Shaping a minibinder for an NmrA-like protein

The starting design is an 86-residue minibinder modelled against an NmrA-like domain-containing protein from Dothideomycetes. Its strands cover one target helix and pair with the edge of a target strand, while a short helix and several loops reach neighbouring surfaces. All structures and effects on binding here are computed estimates, untested by experiment.

Target sequence: MENLVEPGLVYTITQLGKIFTACQDGVIPFVSADDIASVAFHALTDAKSHDTDIRILGPENLTYDDIAAKLSKTLGRTIEHVKQDEEGRYQELVQAGVSEYYARFITNLEVKAAGGLEEGSNDAVLKVTGRPPKSFDVFVEENKAVWPL

Starting binder: VKFDEDNGTLELDFKLKGGDHDETLIVEGDFKTGTAKAVPSEATRLFSHGARQRSRTSDDDPNERRVRLDFEDDDDDDFYFEAVVR

Predicted structure:
Amino acid sequence: MENLVEPGLVYTITQLGKIFTACQDGVIPFVSADDIASVAFHALTDAKSHDTDIRILGPENLTYDDIAAKLSKTLGRTIEHVKQDEEGRYQELVQAGVSEYYARFITNLEVKAAGGLEEGSNDAVLKVTGRPPKSFDVFVEENKAVWPL
Amino acid sequence: VKFDEDNGTLELDFKLKGGDHDETLIVEGDFKTGTAKAVPSEATRLFSHGARQRSRTSDDDPNERRVRLDFEDDDDDDFYFEAVVR
Repeated sequence: MENLVEPGLVYTITQLGKIFTACQDGVIPFVSADDIASVAFHALTDAKSHDTDIRILGPENLTYDDIAAKLSKTLGRTIEHVKQDEEGRYQELVQAGVSEYYARFITNLEVKAAGGLEEGSNDAVLKVTGRPPKSFDVFVEENKAVWPL
Repeated sequence: VKFDEDNGTLELDFKLKGGDHDETLIVEGDFKTGTAKAVPSEATRLFSHGARQRSRTSDDDPNERRVRLDFEDDDDDDFYFEAVVR
């Protein structure tokens, strides 16, 4: 979720009304970094010292078209998801000042989402923390001051 | 690891492995609520699509605990965040 509050994406959302991805129509189990942090906190501080292997997922499988629609509704203006190919997305990230290493990583992540490789659902956050994972609508409400329009 | 006895909070620093520069994901845990927050940074962006957590007890030190956070689509073991606590 927190990629949407990064300065680069804040700029394109607020100044251009656009979200650029190579995700196409891929569904993604968007998760809050706070939920990842809470699961990690338990892994490091719980009395148990057993090996674990956990997928930490959000409560919803969403497309970036869904994300753009939710932001458009909250901000009261059109936010468009612009679908790029792999090379176009990579070059856009490099031109925005992202290192070639991270631009390749981010682009590969988005291309895998486009192929349906990131879809998933589980109850790991609930089982580990005793709380349901944060929804995207709650995340937007908590962070909407970041997108001043 | 920094523990604040007055507030019952703990700071956990996850160090980036295999990147092209140093990066730290800072986790602020609260023992009173059993919840934590990630301090906003570029590191928090990398997990937007999910994470895979693996935790291990050290073979050499039973008090040492290692947690790594992998990116959801990462099937390469050379790019991840890791914290080690004793």

Binder Leu12, Phe14 and Phe31 gather around target Ala40, Phe41 and Leu44, and binder Ala51, Gln53 and Ser55 supply the strand pairing. Each variant carries substitutions in the binder and is compared with the running best, initially this design.

Q: Does p.Gly34Arg weaken the predicted interaction with the target?

A: No, the modelled interaction tightens. On its strand, glycine offers only a backbone hydrogen bond to target His42. Arginine keeps this, adds packing and hydrogen bonding with His42, and forms a salt bridge with target Asp46. A long, positive side chain seems to suit this acidic spot. The variant becomes the running best.

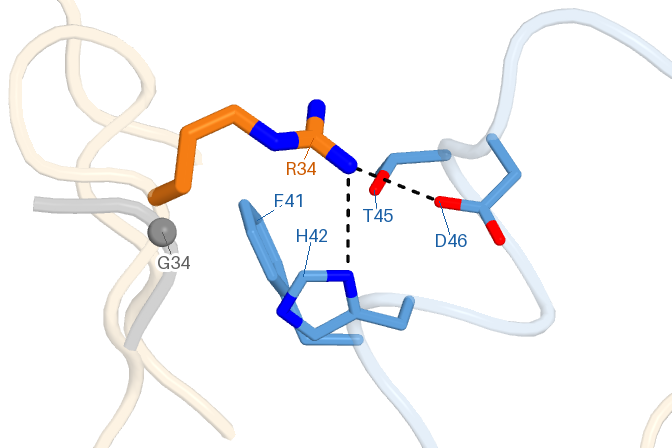
p.Gly34Arg near target His42 and Asp46, with the old side chain gray, the new one orange and target residues blue. The close-ups each come from a single predicted structure, whose polar contacts are dashed; the discussion ignores those that don't recur across predictions.

Q: How would p.Asp73Asn change the binder's engagement with the target?

A: Predicted engagement is about the same. The loop aspartate only grazes target Lys112, whereas neutral asparagine hydrogen-bonds with Lys112 and the backbone of target Leu117 and rests against target Glu118. These extra contacts bring no clear benefit, and the running best stays.

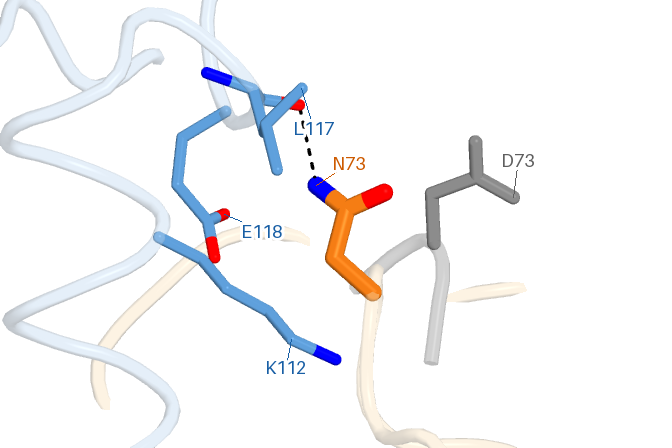
p.Asp73Asn beside target Lys112, Leu117 and Glu118.

Q: Would p.Phe14Val + p.Leu16Ile + p.Asp76Ser hurt the binder's grip?

A: Yes, predicted binding is far weaker. Phenylalanine reaches from its strand to target Ala40 and Leu44, but the shorter valine makes no lasting contact. Position 16 skims target Tyr102 either way, and position 76 stays free. Lost hydrophobic packing is the likeliest cause, though untested alone. The variant is dropped.

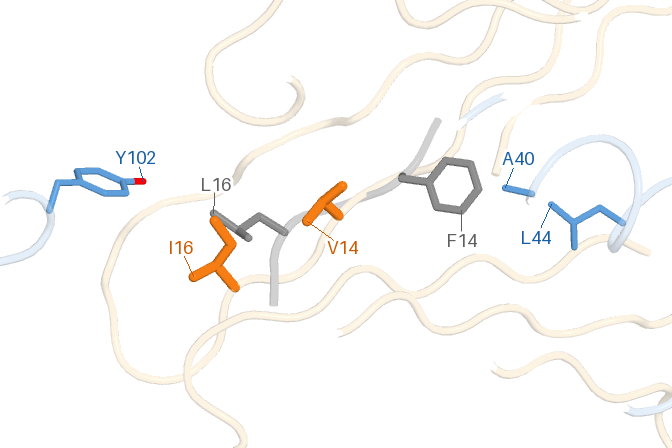
p.Phe14Val and p.Leu16Ile with target Ala40, Leu44 and Tyr102.

Q: Could you tell me whether p.Thr35Ile + p.Ala51Gly + p.Arg54Asp loses or gains affinity?

A: It loses predicted affinity. Binder Ile35 settles against target Arg131, but Gly51, though still strand-paired, lacks alanine's packing on target Ile36 and Ile56. The charge reversal at 54 also removes a salt bridge to target Asp53. Either loss could matter, and the running best stays.

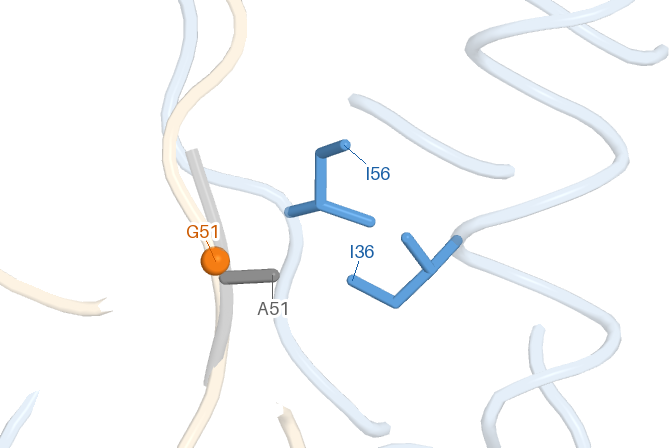
p.Ala51Gly beside target Ile36 and Ile56.

Q: What impact does p.Asp20His + p.Ala38Leu + p.Phe47Tyr have on binding strength?

A: Predicted strength decreases. Binder His20 lacks aspartate's hydrogen bond to target Ser99. Leu38 touches more of the target helix but gives up a backbone hydrogen bond to target Asp34. In the binder's helix, Tyr47 loses phenylalanine's packing on target Ile36, perhaps because a hydroxyl fits poorly there. The causes cannot be separated, and none of the three is kept.

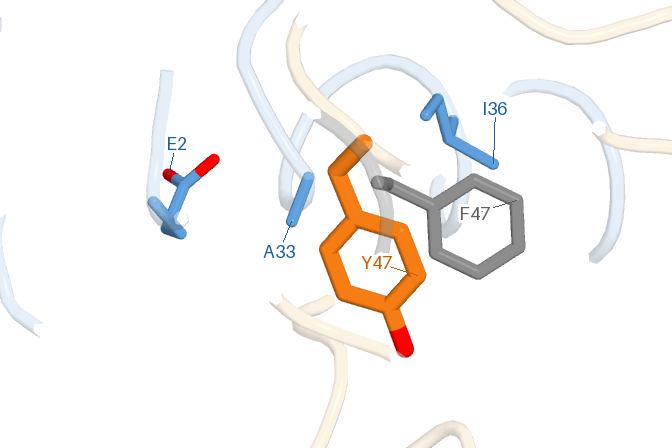
p.Phe47Tyr near target Glu2, Ala33 and Ile36.

Q: Does p.Gln53Leu weaken the interaction?

A: No, the predicted interaction is essentially unaffected. Leucine trades glutamine's hydrogen bond to target Thr52 and packing on target Val39 and Ile56 for contact with target Ala40. Backbone pairing with target Ile54 survives, which may explain the tolerance. Glutamine stays.

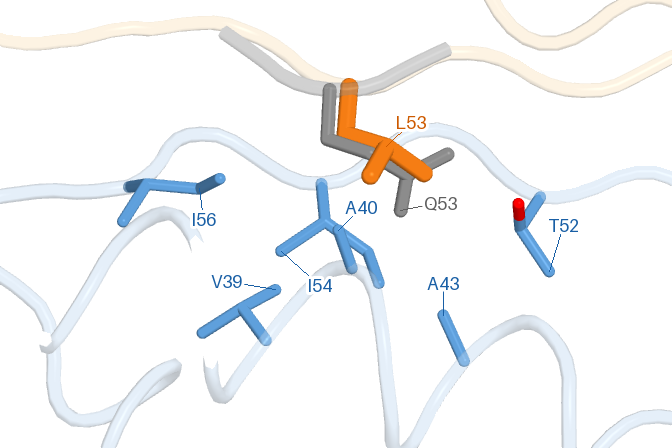
p.Gln53Leu among target Val39, Ala40, Thr52, Ile54 and Ile56.

Q: How would p.Leu46Arg + p.Asp73Asn + p.Phe79Glu change engagement?

A: It strengthens predicted engagement. Where leucine meets target Tyr102, Arg46 lies against target Tyr101, Tyr102 and Phe105, an aromatic patch suited to its flat, positive tip. Binder Glu79 surrenders much of phenylalanine's packing there, but both new residues hydrogen-bond to Tyr101. Asn73 again bonds to target Lys112; since it changes little alone, the gain probably involves the other two. All three enter the running best.

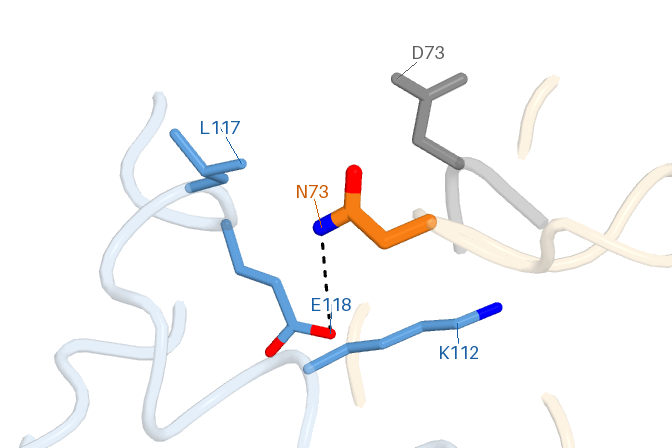
p.Asp73Asn with target Lys112, Leu117 and Glu118.

Q: Would p.His21Lys + p.Arg34Thr + p.Ala83Ser hurt the binder's grip?

A: Yes, predicted binding is far weaker, and the binder cannot be placed reliably. Beforehand, binder His21 rests on target Tyr101, Arg34 pairs with target Asp46, and Ala83 brushes target Leu44. Losing the helpful arginine is a reasonable suspect, but there are no trustworthy new contacts to confirm it. The variant is discarded.

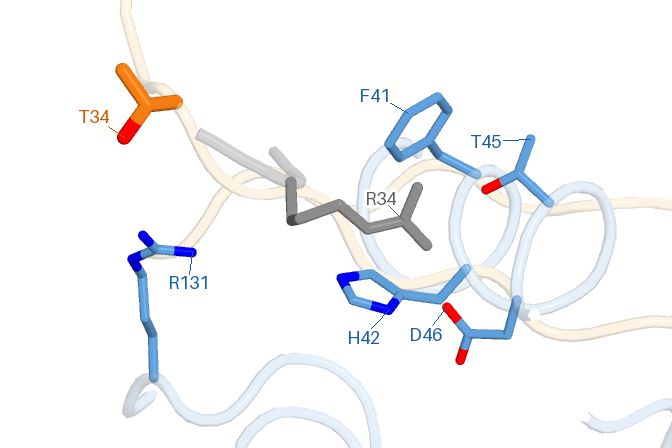
p.Arg34Thr, laid onto the earlier design's pose, near target Phe41, His42, Thr45 and Asp46.

Q: Does p.Glu23Asn + p.Ser41Lys + p.Ser48Lys lose or gain affinity?

A: It loses a great deal of predicted affinity. Binder Asn23 lacks glutamate's hydrogen bond to target Tyr102. Lys41 gains a bond to target Asn143, and Lys48 a salt bridge to target Glu6, but serine's hydrogen bonds to target Met1, Asn3 and Val31 disappear. The new bonds apparently fail to compensate, and the running best stays.

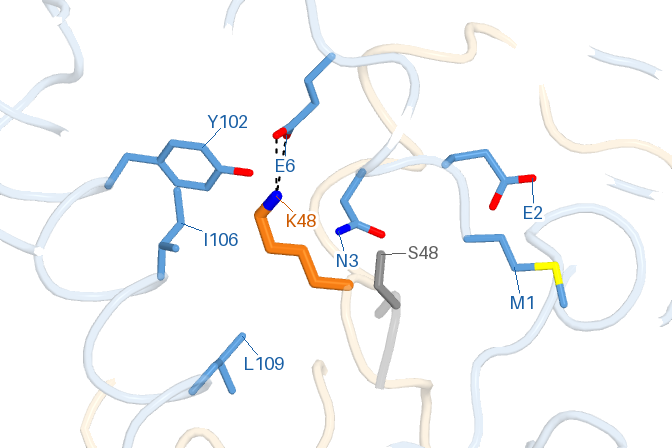
p.Ser48Lys near target Met1, Asn3 and Glu6.

Q: What impact does p.Glu72Asp have on binding strength?

A: Predicted strength is about unchanged. The shorter loop residue swaps a salt bridge with target Arg55 for one with target Lys112 and touches target Leu109, but sits near the like charge of target Glu118. These effects may cancel, and the substitution is not kept.

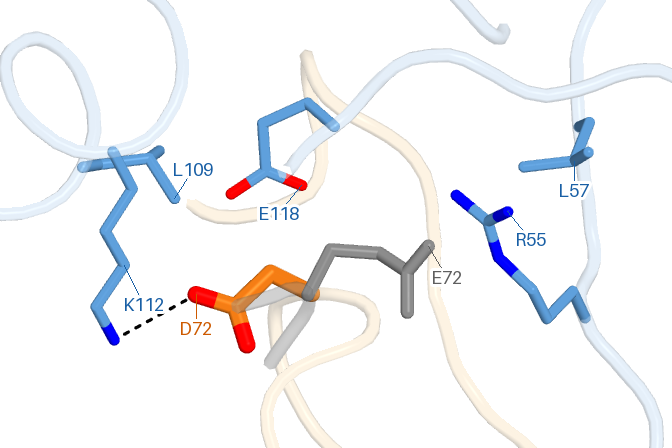
p.Glu72Asp among target Arg55, Leu109, Lys112 and Glu118.

Q: Does p.His21Tyr + p.Ser48Asn + p.Arg56Glu weaken the interaction?

A: Yes, it weakens the predicted interaction. Binder Tyr21 adds packing on target Tyr102, and Asn48 preserves serine's hydrogen bonds. Glu56, however, loses arginine's contacts with target Asp51 and Thr52. An acid near that aspartate is a plausible culprit, though not an isolated one. The running best stays.

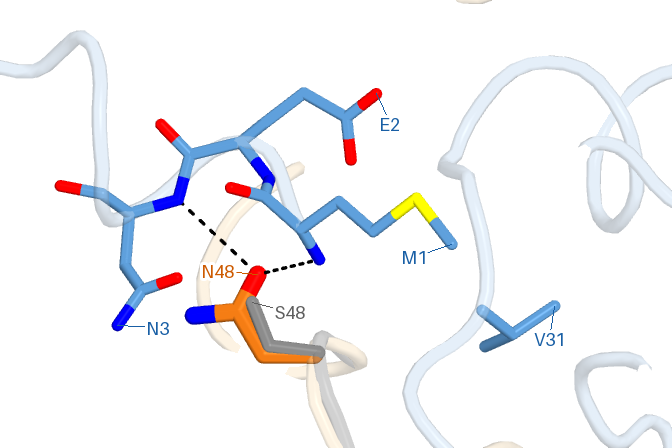
p.Ser48Asn with target Met1, Glu2, Asn3 and Val31.

Q: How would p.Asp74Glu change engagement?

A: It leaves predicted engagement much as it is. Aspartate's salt bridge to target Lys112 gives way to glancing contact with Lys112 and target Phe105, suggesting that this loop's bridge contributes little. Aspartate stays.

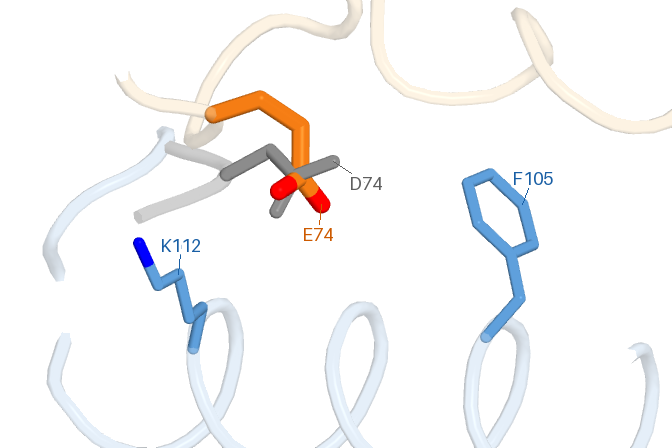
p.Asp74Glu near target Phe105 and Lys112.

Q: Would p.Leu10Ile + p.His49Tyr + p.Glu72Pro hurt the binder's grip?

A: No, it is predicted to improve it. Histidine touches target Ile28, Leu109 and Glu118. The larger Tyr49 leaves Glu118, fills a mostly hydrophobic pocket of target Cys23, Ile28, Phe30, Leu109, Ala113 and Leu117, and hydrogen-bonds to target Tyr64. Binder Ile10 keeps leucine's contact with target Phe41, while Pro72 exchanges the bridge to target Arg55 for packing on Leu109. Pocket filling may drive the gain, but the three arrive together, and all join the running best.

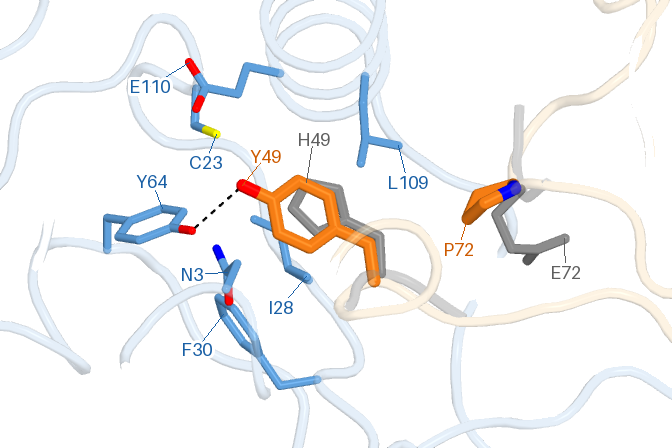
p.His49Tyr and p.Glu72Pro with target Cys23, Ile28, Phe30, Tyr64 and Leu109.

Q: Can you say whether p.Ala38Tyr loses or gains affinity?

A: Predicted affinity falls sharply. Tyrosine still touches target Ala33 but loses the backbone hydrogen bond to target Asp34, just as leucine does here. Bulk probably stops this strand from lying close to the target helix. Alanine stays.

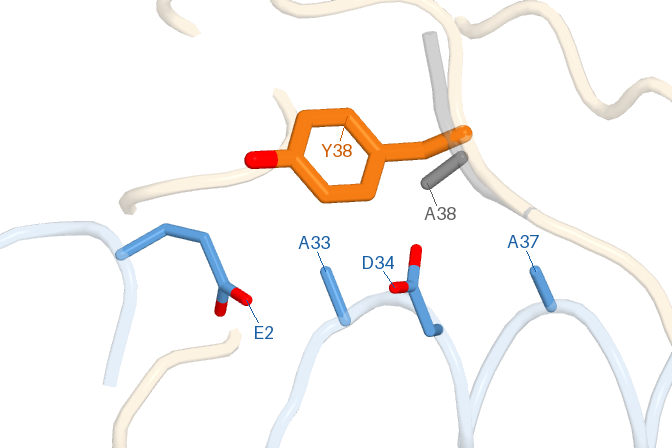
p.Ala38Tyr against target Ala33, Asp34 and Ala37.

Q: What impact does p.His21Tyr + p.Thr33Gln + p.Ser48Leu have on binding strength?

A: Predicted strength decreases greatly. Binder Tyr21 again adds target Tyr102, and Gln33 retains a backbone bond to target Arg131. Leu48 keeps backbone links to the target's N-terminus but loses serine's side-chain hydrogen bonds and the pairing with target Val31. That loss is the most visible explanation, although Tyr21 also appears only in weaker variants. The running best stays.

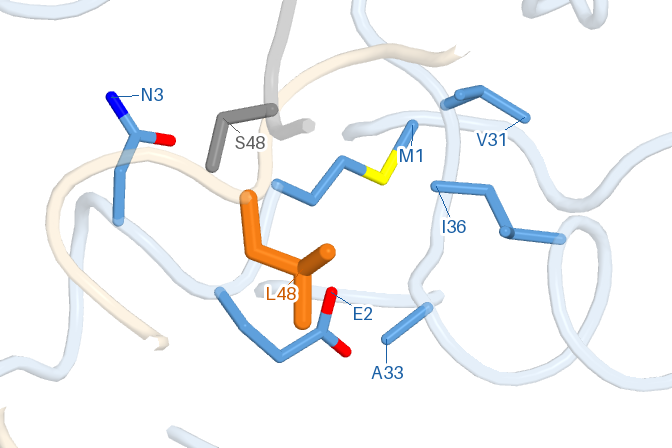
p.Ser48Leu among target Met1, Asn3, Val31 and Ala33.

Q: Does p.Tyr49Arg weaken the interaction?

A: Yes, the modelled interaction weakens. Arginine gains a salt bridge with target Glu118 and still touches target Ile28 and Leu109, but loses the rest of the pocket and the bond to target Tyr64. This site evidently prefers the aromatic ring to a charge, so tyrosine stays.

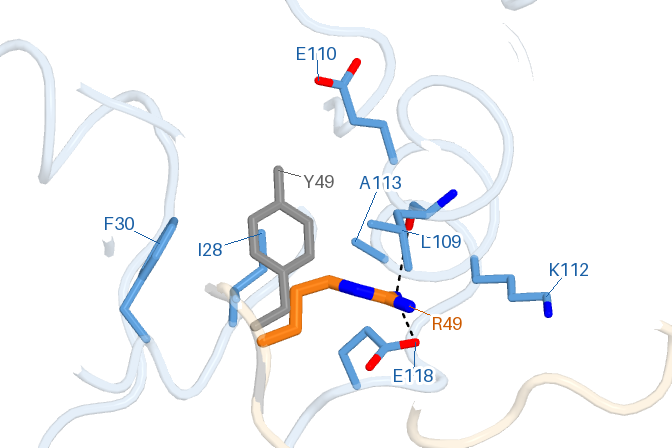
p.Tyr49Arg near target Ile28, Phe30, Leu109 and Glu118.

The best design overall carries p.Leu10Ile + p.Gly34Arg + p.Leu46Arg + p.His49Tyr + p.Glu72Pro + p.Asp73Asn + p.Phe79Glu. It is predicted to bind far better than the start, with a confidently modelled interface.

Final binder: VKFDEDNGTIELDFKLKGGDHDETLIVEGDFKTRTAKAVPSEATRRFSYGARQRSRTSDDDPNERRVRLDFPNDDDDDEYFEAVVR

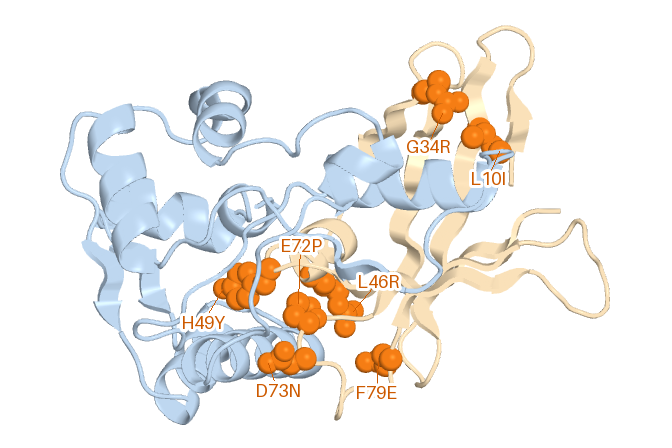
The whole final complex, target pale blue and binder pale orange, with side chains that differ from the start as orange spheres.

The predictions favor hydrophobic cover over target Ala40, Phe41 and Leu44, including a large residue at binder position 14, and intact strand pairing along target Thr52 to Ile56. On the binder, they favor arginine at 34 facing target Asp46, tyrosine at 49 in the pocket by target Tyr64, and alanine at 38. Evidence from combined substitutions also supports Arg46 and Glu79 at target Tyr101, a small hydrogen-bonding residue at 48, Phe47 and Ala51 against target Ile36, and no acids at 54 or 56 beside the target's aspartates. Binder positions 53 and 72 to 74 tolerate the single changes tried. Above all, the predictions disfavor bulk where the backbones approach closely, and giving up pocket packing for a salt bridge.